The target is a TusA-related sulfurtransferase from Eubacteriales.

Target sequence: MIQRRMTLDHPIGLHDVRKVVERIKNIGEGEELVIQMSSQDSFRAEGIFSVLDKKDYQWTAKGGHDGNDYYIVARKR

Starting nanobody, numbered sequentially along its chain: QVQLQESGGGLVQAGGSLRLSCAASAANVRFNAMGWYRQAPGKERAAAAAAFDNGSTWAADSVKGRFTISRDNAKNTVYLQMNSLKPEDTAVYYCAAVASSRGPGVYWGQGTQVTVSS

Here is the predicted structure of the unmutated complex.
């Protein structure tokens, strides 16, 4: 599994959803996209979850070990 | 269906303490994050604290050292212990939860008023 990474700057918004849409186009079979953001944005990520679902990507989300970062891991379904 | 129920808000004098609770009614739903946002009069809703399913936590700089978040995963409940309260902590506090899979992703409570008098 090849991991591709991107980082979103706080505060996340519609621009960041667009960045995810563009980035996910380059994620195919055998790859996953790791989207890193500030933990304070974890509850603002609904647009990202929605676009991943709409584009038929599966996702999981988790906090980082120190609590400062939040991660969404997406891969093609 | 997921519903979030907040409790514990109220009126308290500066320097006092309150404990907020938020229980999620959710058979078969796991949450990767549970936490609290607050909205003061005339301001945007801002994140106060979050607790993640791996045990890690986050708190905004404005409340670090004064607010402690914890969660009971068996009860799908998150708590916010608020100490050394200041008038600027006056806000509506909203519980939020992020599902780990299935459904819309993010859920919000109805909010509970916290008022800190000087």
């Amino acid at each position: 599994m090849i991991q591709r990474r991107m980082t979103l700057d706080h505060p996340i918004g519609l621009h960041d959803v667009r960045k995810v849409v563009e980035r996910i186009k380059n994620i195919g079979e055998g790859e996953e996209l790791v989207i890193q953001m500030s933990s304070q944005d974890s509850f603002r990520a609904e647009g990202i979850f929605s676009v991943l679902d709409k584009k038929d990507y599966q996702w999981t989300a988790k906090g980082g070990h120190d609590g400062n970062d939040y991660y969404i891991v997406a891969r093609k379904r | 269906q997921v519903q979030l129920q907040e409790s514990g808000g109220g009126l308290v004098q500066a320097g006092g303490s309150l404990r907020l609770s938020c229980a999620a009614s959710a058979a078969n739903v796991r949450f990767n994050a549970m936490g609290w946002y607050r909205q003061a009069p005339g301001k945007e809703r801002a994140a106060a604290a979050a607790a993640f399913d791996n045990g890690s936590t986050w708190a905004a700089d404005s409340v670090k050292g004064r607010f402690t978040i914890s969660r009971d995963n068996a009860k799908n409940t998150v708590y916010l212990q608020m100490n050394s309260l200041k008038p600027e902590d006056t806000a509506v506090y909203y519980c939020a939860a992020v599902a780990s899979s299935r459904g819309p992703g993010v859920y919000w409570g109805q909010g509970t008023q916290v008022t800190v008098s000087s």

All structures here were modeled, so every effect on binding is a prediction rather than a measurement.

The first mutant combined Asn32→Ser in the binder's CDR1, Trp58→Phe in CDR2 and Pro104→Lys in CDR3. Asn32 had rested against the target's Ala61 and Tyr70, hydrogen-bonding to the tyrosine. Trp58 had covered the target's Ser39 and Gln40, while Pro104 only grazed its Glu46.

Predicted affinity increased, and all three mutations were carried forward. Ser32 made the same contacts with a shorter side chain, Phe58 kept Gln40, and Lys104 remained peripheral. The binder's Asp53 also gained a hydrogen bond to the backbone of target Gly63. That bond may have helped, but no single mutation could be credited.

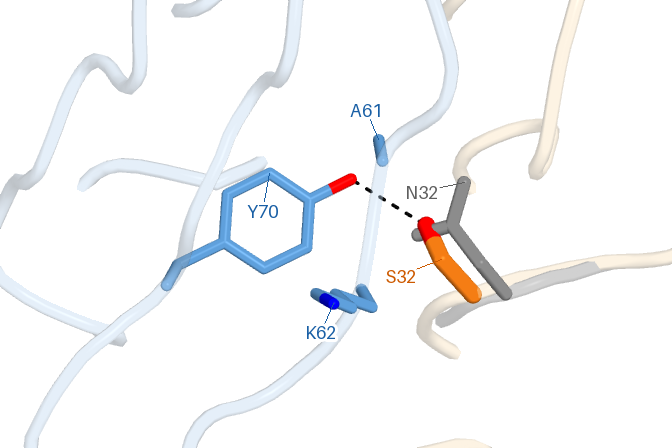
Asn32→Ser beside target Ala61, Lys62 and Tyr70, with the old side chain in gray, the new one in orange and target residues in blue. The close-ups each come from a single predicted structure, whose polar contacts are dashed; only those that persist from model to model count as bonds in the text.

Next came Asn54→Thr in CDR2, where the asparagine had hydrogen-bonded to the backbone of the target's Gly63 and Gly64. This raised predicted affinity and was kept. Thr54 retained the bond to Gly64 and lay against both glycines, while binder Asp53 reached target Lys62 and binder Ser56 reached target Asp66. Glycines leave their backbone exposed, so a compact side chain offering both a hydroxyl and a methyl group probably suited this stretch.

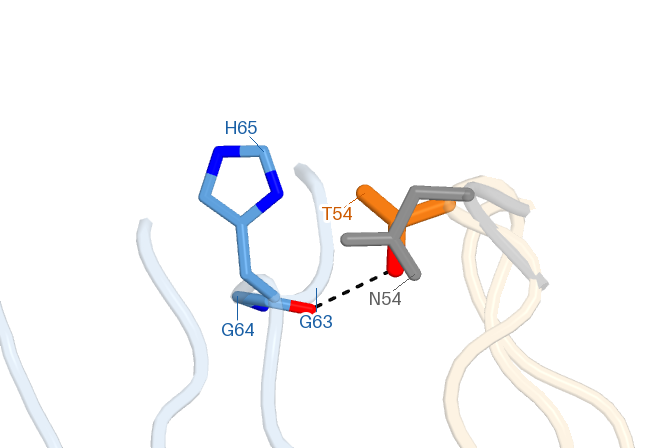
Asn54→Thr with target Gly63, Gly64 and His65.

The third mutant carried Gly35→Pro, Ser56→Gly and Gly103→Ile. Ser56 had hydrogen-bonded to the target's Gly64 backbone and touched His65 and Asp66. Gly35 had only brushed the target's Phe43, and Gly103 its Asp53 and Trp59.

Predicted affinity fell sharply relative to the best design so far. Gly56 lost the hydrogen bond, and neither Pro35 nor Ile103 found a firm partner. Despite small gains in CDR2, the binder's Ala50 and Ala96 lost contact with target Phe43. The missing hydroxyl or a proline distorting its strand could have been responsible, though the effects were not separated.

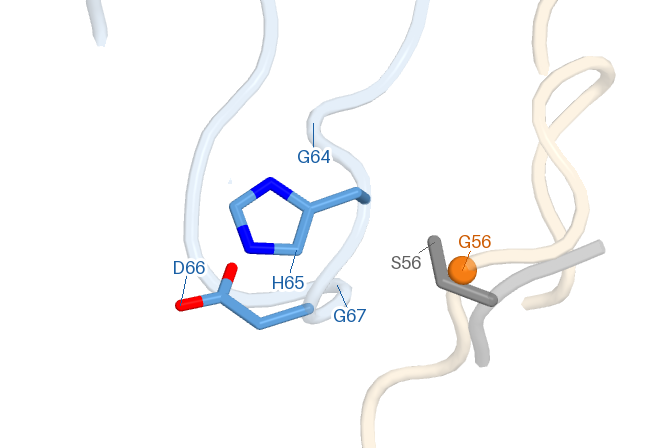
Ser56→Gly alongside target Gly64, His65, Asp66 and Gly67.

Val106→Ile changed a CDR3 residue that sat against the target's Phe43, Glu46 and Phe49. The result was a decrease in predicted affinity. Ile106 kept those neighbors and added Ala45, so lost contacts were not the explanation. Valine may already have filled the available space, and touching more of the target need not mean fitting it better.

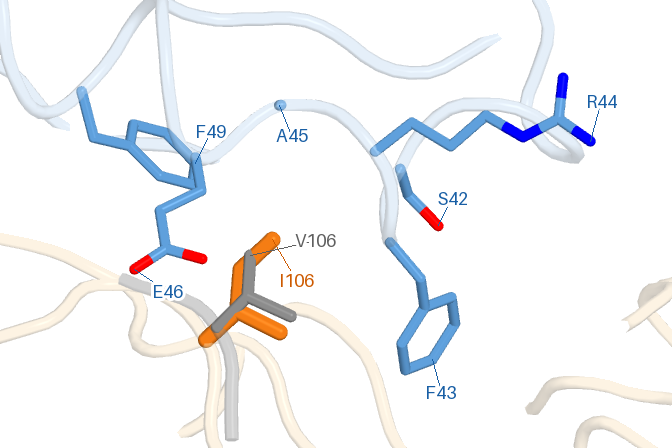
Val106→Ile among target Ser42, Phe43, Arg44, Ala45, Glu46 and Phe49.

The fifth mutant brought together Ser56→Lys, Ser101→Thr and Val106→Thr. Ser56 had bonded to the target's Gly64 loop, Ser101 in CDR3 had touched its Thr60, and Val106 had lain against its Phe43 and Phe49. A large decrease in predicted affinity followed, and the binder could not be placed reliably on the target. Lysine may have been too long for the close backbone contact, or threonine too polar beside the aromatic rings, but either explanation remained conjecture.

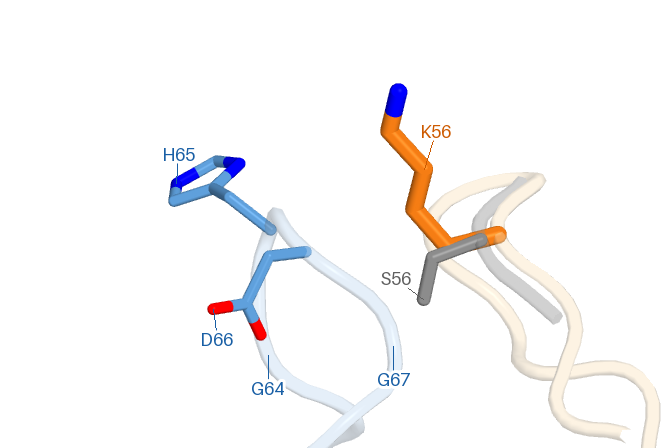
Ser56→Lys near target Gly64, His65, Asp66 and Gly67.

Ser32→Arg, Ser56→Val and Lys104→Gly were then tried together. The two serines had hydrogen-bonded to the target's Tyr70 and Gly64, respectively, whereas Lys104 had only skimmed its Glu46 and Phe49. Predicted affinity dropped steeply, and the modeling gave no trustworthy binding arrangement. Removing both hydroxyls while adding bulk at position 32 was a plausible cause, although the blame could not be apportioned.

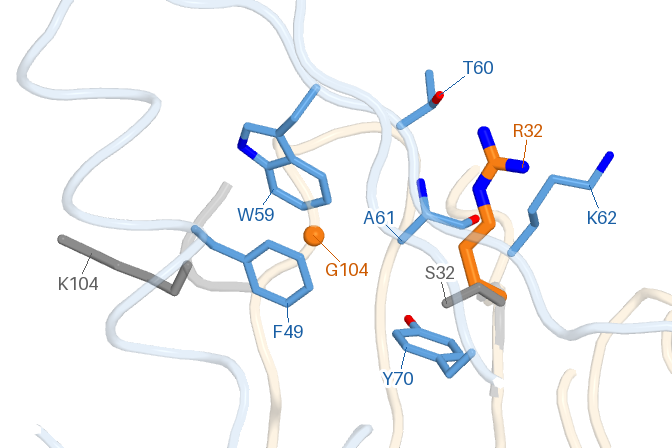
Ser32→Arg and Lys104→Gly, overlaid on the earlier design's pose, with target Phe49, Trp59, Thr60, Ala61, Lys62 and Tyr70.

Gly103→Arg altered a CDR3 position that had made only glancing contact with the target's Asp53 and Trp59. Predicted affinity decreased. Arg103 lay against the target's Asp53, but no salt bridge appeared despite their opposite charges. Glycine allows backbone angles that other residues resist, and the loop may have needed that freedom more than an added contact.

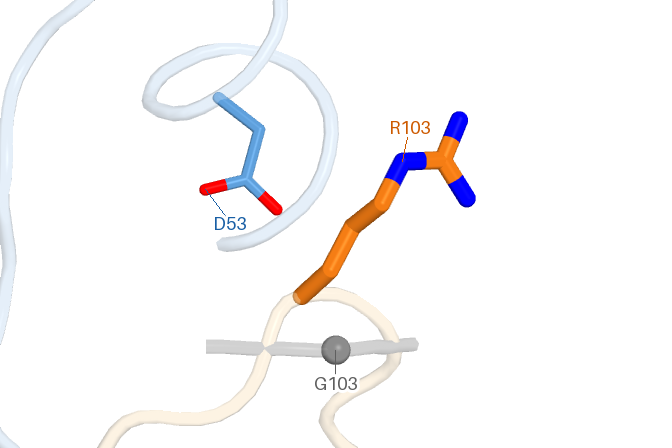
Gly103→Arg and the target's Asp53.

One position earlier, Arg102→Lys replaced a side chain that, in this model, scarcely reached the target's Trp59. Predicted affinity was essentially unchanged, and the arginine stayed. Lys102 was just as loosely associated with Trp59, so the swap preserved the charge and apparently disturbed little.

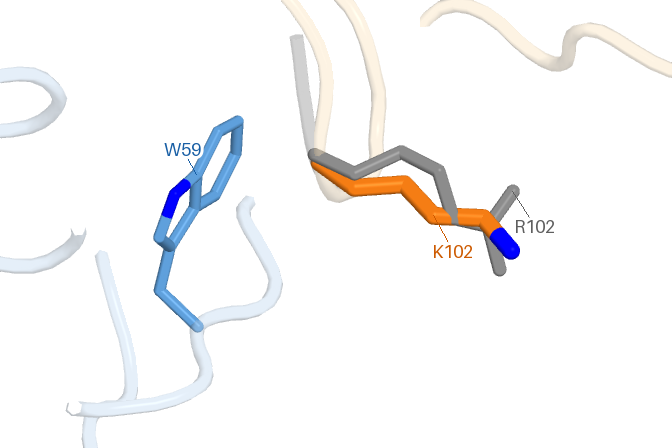
Arg102→Lys near target Trp59.

Ser100→Ile concerned a CDR3 residue whose backbone hydrogen-bonded to that of Ala61, in a target strand. Here too, predicted affinity held steady, and the mutation was not adopted. Ile100 made the same bond. Because the interaction ran between main chains, the side chain probably mattered little.

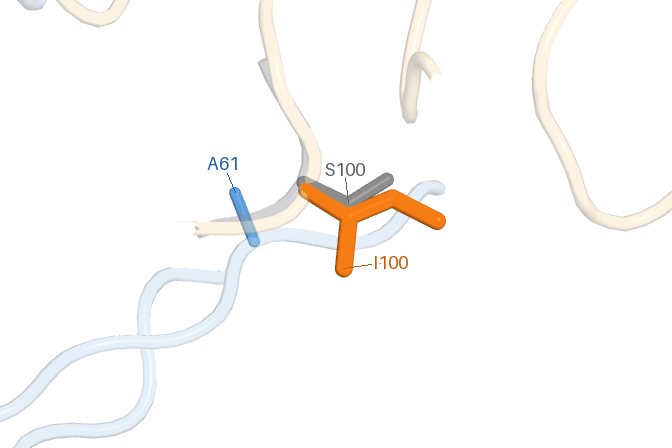
Ser100→Ile beside target Ala61.

The tenth mutant carried Val98→Ala, at a CDR3 position that had contacted the target's Phe43 and Phe49. Predicted affinity increased, making this the best design so far. Ala98 kept Phe43 and gave up Phe49. Meanwhile, the binder's framework engaged target Arg44, with Tyr37 packing and hydrogen-bonding against it and Arg45 forming a hydrogen bond through its backbone. Trimming the valine may have let the binder settle more closely around Phe43, bringing the neighboring arginine within reach.

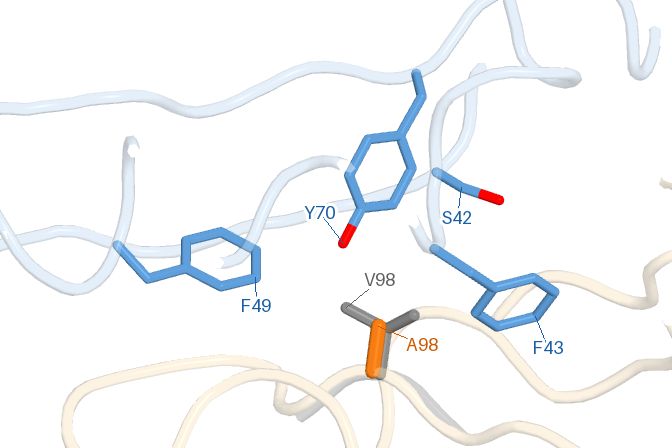
Val98→Ala with target Ser42, Phe43, Phe49 and Tyr70.

On this new background, Val106→Pro revisited the residue lying against the target's Phe43, Glu46 and Phe49. The decrease in predicted affinity was large. Pro106 still met Phe43 and Glu46 but lost Phe49, and a new contact between binder Phe52 and target Ser42 did not compensate. With position 98 already shortened, losing Phe49 here may have been especially costly, and proline could also have strained the backbone. Taken with the isoleucine result, this suggested a need for valine's particular shape.

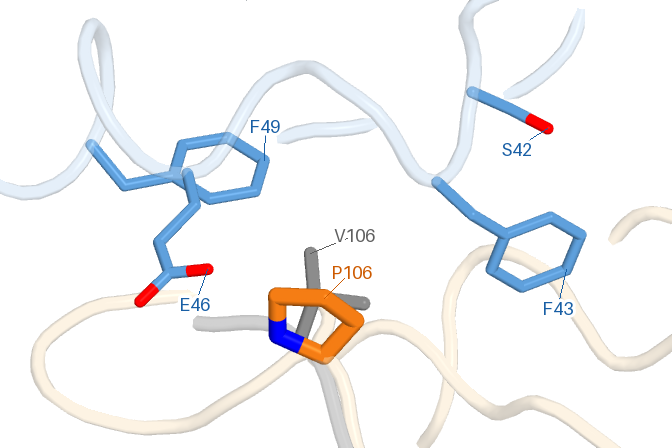
Val106→Pro among target Ser42, Phe43, Glu46 and Phe49.

Ser32→Phe replaced the serine that touched the target's Ala61 and hydrogen-bonded to its Tyr70. Predicted affinity declined greatly. Phe32 made no lasting contact with the target. The damage also spread, as binder Tyr37 lost target Arg44 and binder Thr54 lost its bond to target Gly64. The ring, unable to replace the serine's hydrogen bond, was probably also too bulky for the site and shifted the binder.

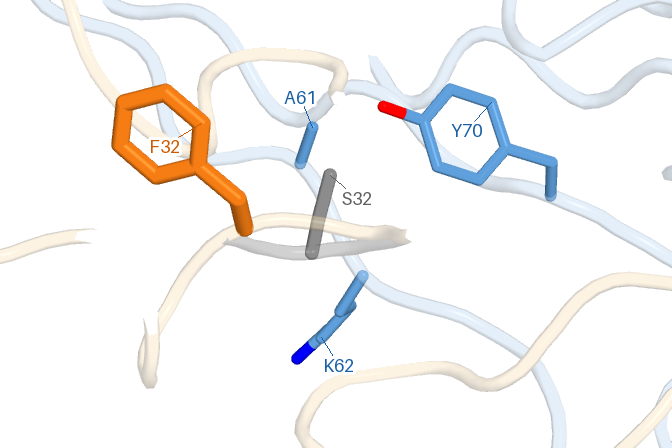
Ser32→Phe next to target Ala61, Lys62 and Tyr70.

Ser100→Thr returned to the residue paired, backbone to backbone, with the target's Ala61. There was no appreciable change in predicted affinity, so serine was retained. Thr100 preserved the bond, as isoleucine had, supporting the view that this position worked through its main chain.

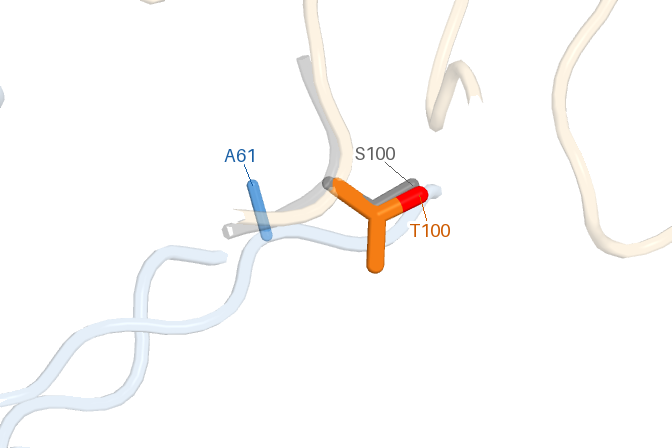
Ser100→Thr beside target Ala61.

The fourteenth mutant combined the reversion Ser32→Asn with Thr54→Leu and Phe58→His. Ser32 had bonded to the target's Tyr70, and Phe58 had covered its Ser39 and Gln40. Thr54 had nestled along target Gly63, Gly64 and His65, hydrogen-bonding to the Gly64 backbone.

This combination lowered predicted affinity substantially. Asn32 kept the bond to Tyr70, His58 added one to Ser39, and binder Lys104 moved against target Glu46. Leu54, however, had no stable partner, and the binder's Asp53 lost its hold on target Lys62 and Gly63. Leucine, which lacks the polar group that asparagine and threonine had supplied, was the likeliest cause, although it was not tested alone.

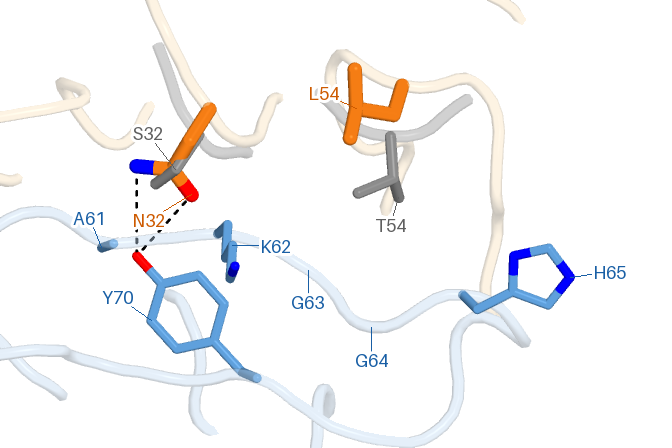
Ser32→Asn and Thr54→Leu with target Ala61, Lys62, Gly63, Gly64, His65 and Tyr70.

Arg102→Tyr came next. In the model of the best design so far, Arg102 now formed salt bridges with the target's Asp53 and Asp56, while lying against the like-charged target Arg77. Predicted affinity stayed about level, and the mutation was left out. Tyr102 touched the target's Asp53, Gln58, Trp59 and Arg77, hydrogen-bonding to Arg77 and, backbone to backbone, to Trp59. These gains and the relief of repulsion may have offset the lost salt bridges. Alternatively, as the lysine result also allowed, this position contributed little.

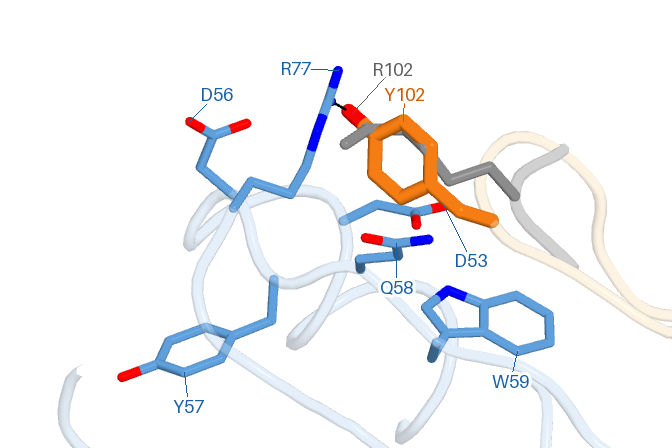
Arg102→Tyr with the target's Asp53, Asp56, Tyr57, Gln58, Trp59 and Arg77.

The sixteenth mutant contained the binder mutations Ser32→Tyr, Asp53→Leu and Thr57→Asp. Ser32 had bonded to target Tyr70, and the binder's Asp53 had touched target Lys62 and bonded to the Gly63 backbone. Thr57 had only edged up to target Asp66 and Gly67.

Predicted affinity decreased markedly, and no dependable complex emerged. A ring at position 32 had already been costly by itself. Losing a polar group at 53 and placing a negative charge near target Asp66 might have added to the harm.

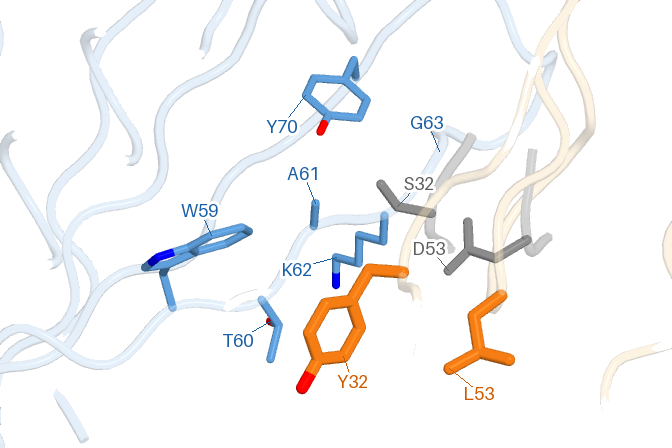
Ser32→Tyr and binder Asp53→Leu with target Trp59, Thr60, Ala61, Lys62, Gly63 and Tyr70.

The best design overall was the tenth mutant, carrying Asn32→Ser, Asn54→Thr, Trp58→Phe, Val98→Ala and Pro104→Lys. Its interface was modeled with confidence, and its predicted affinity was far above that of the starting nanobody.

Final sequence: QVQLQESGGGLVQAGGSLRLSCAASAANVRFSAMGWYRQAPGKERAAAAAAFDTGSTFAADSVKGRFTISRDNAKNTVYLQMNSLKPEDTAVYYCAAAASSRGKGVYWGQGTQVTVSS

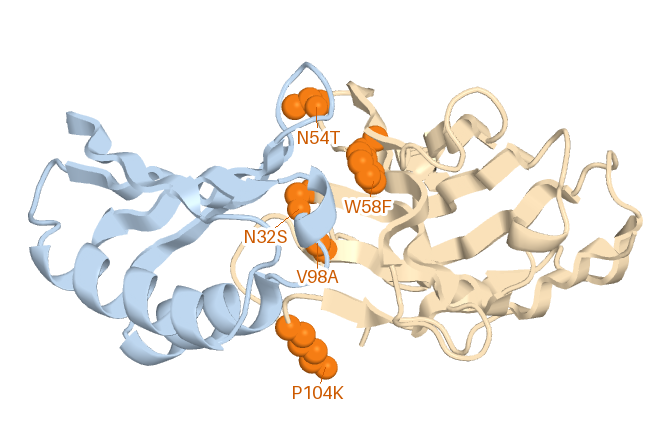
The whole final complex, with the target in pale blue, the binder in pale orange and side chains that differ from the start as orange spheres.

The predictions favored a close, largely nonpolar fit around the target's Phe43, supplied by the binder's Ala33, Tyr37, Ala50, Ala96, Ala98, Val106 and Trp108. Size mattered there: alanine was preferred to valine at 98, and valine to isoleucine or proline at 106. Binder Tyr37 and Arg45 also engaged target Arg44, while Phe52 and Phe58 provided aromatic packing near target Ser39 and Gln40.

Along the target's Ala61 to Gly64 stretch and at its Tyr70, the predictions favored small hydrogen-bonding side chains, namely the binder's Ser32, Asp53, Thr54 and Ser56. The evidence was most direct at 32 and 54, since 53 and 56 changed only in combinations. Binder position 100, which bonded through its backbone, and position 102 tolerated the substitutions tried without benefiting from them. The predictions argued against a bulky residue at 32, against replacing Gly103 with arginine, and against stripping CDR2 of the polar groups that met the target's exposed backbone.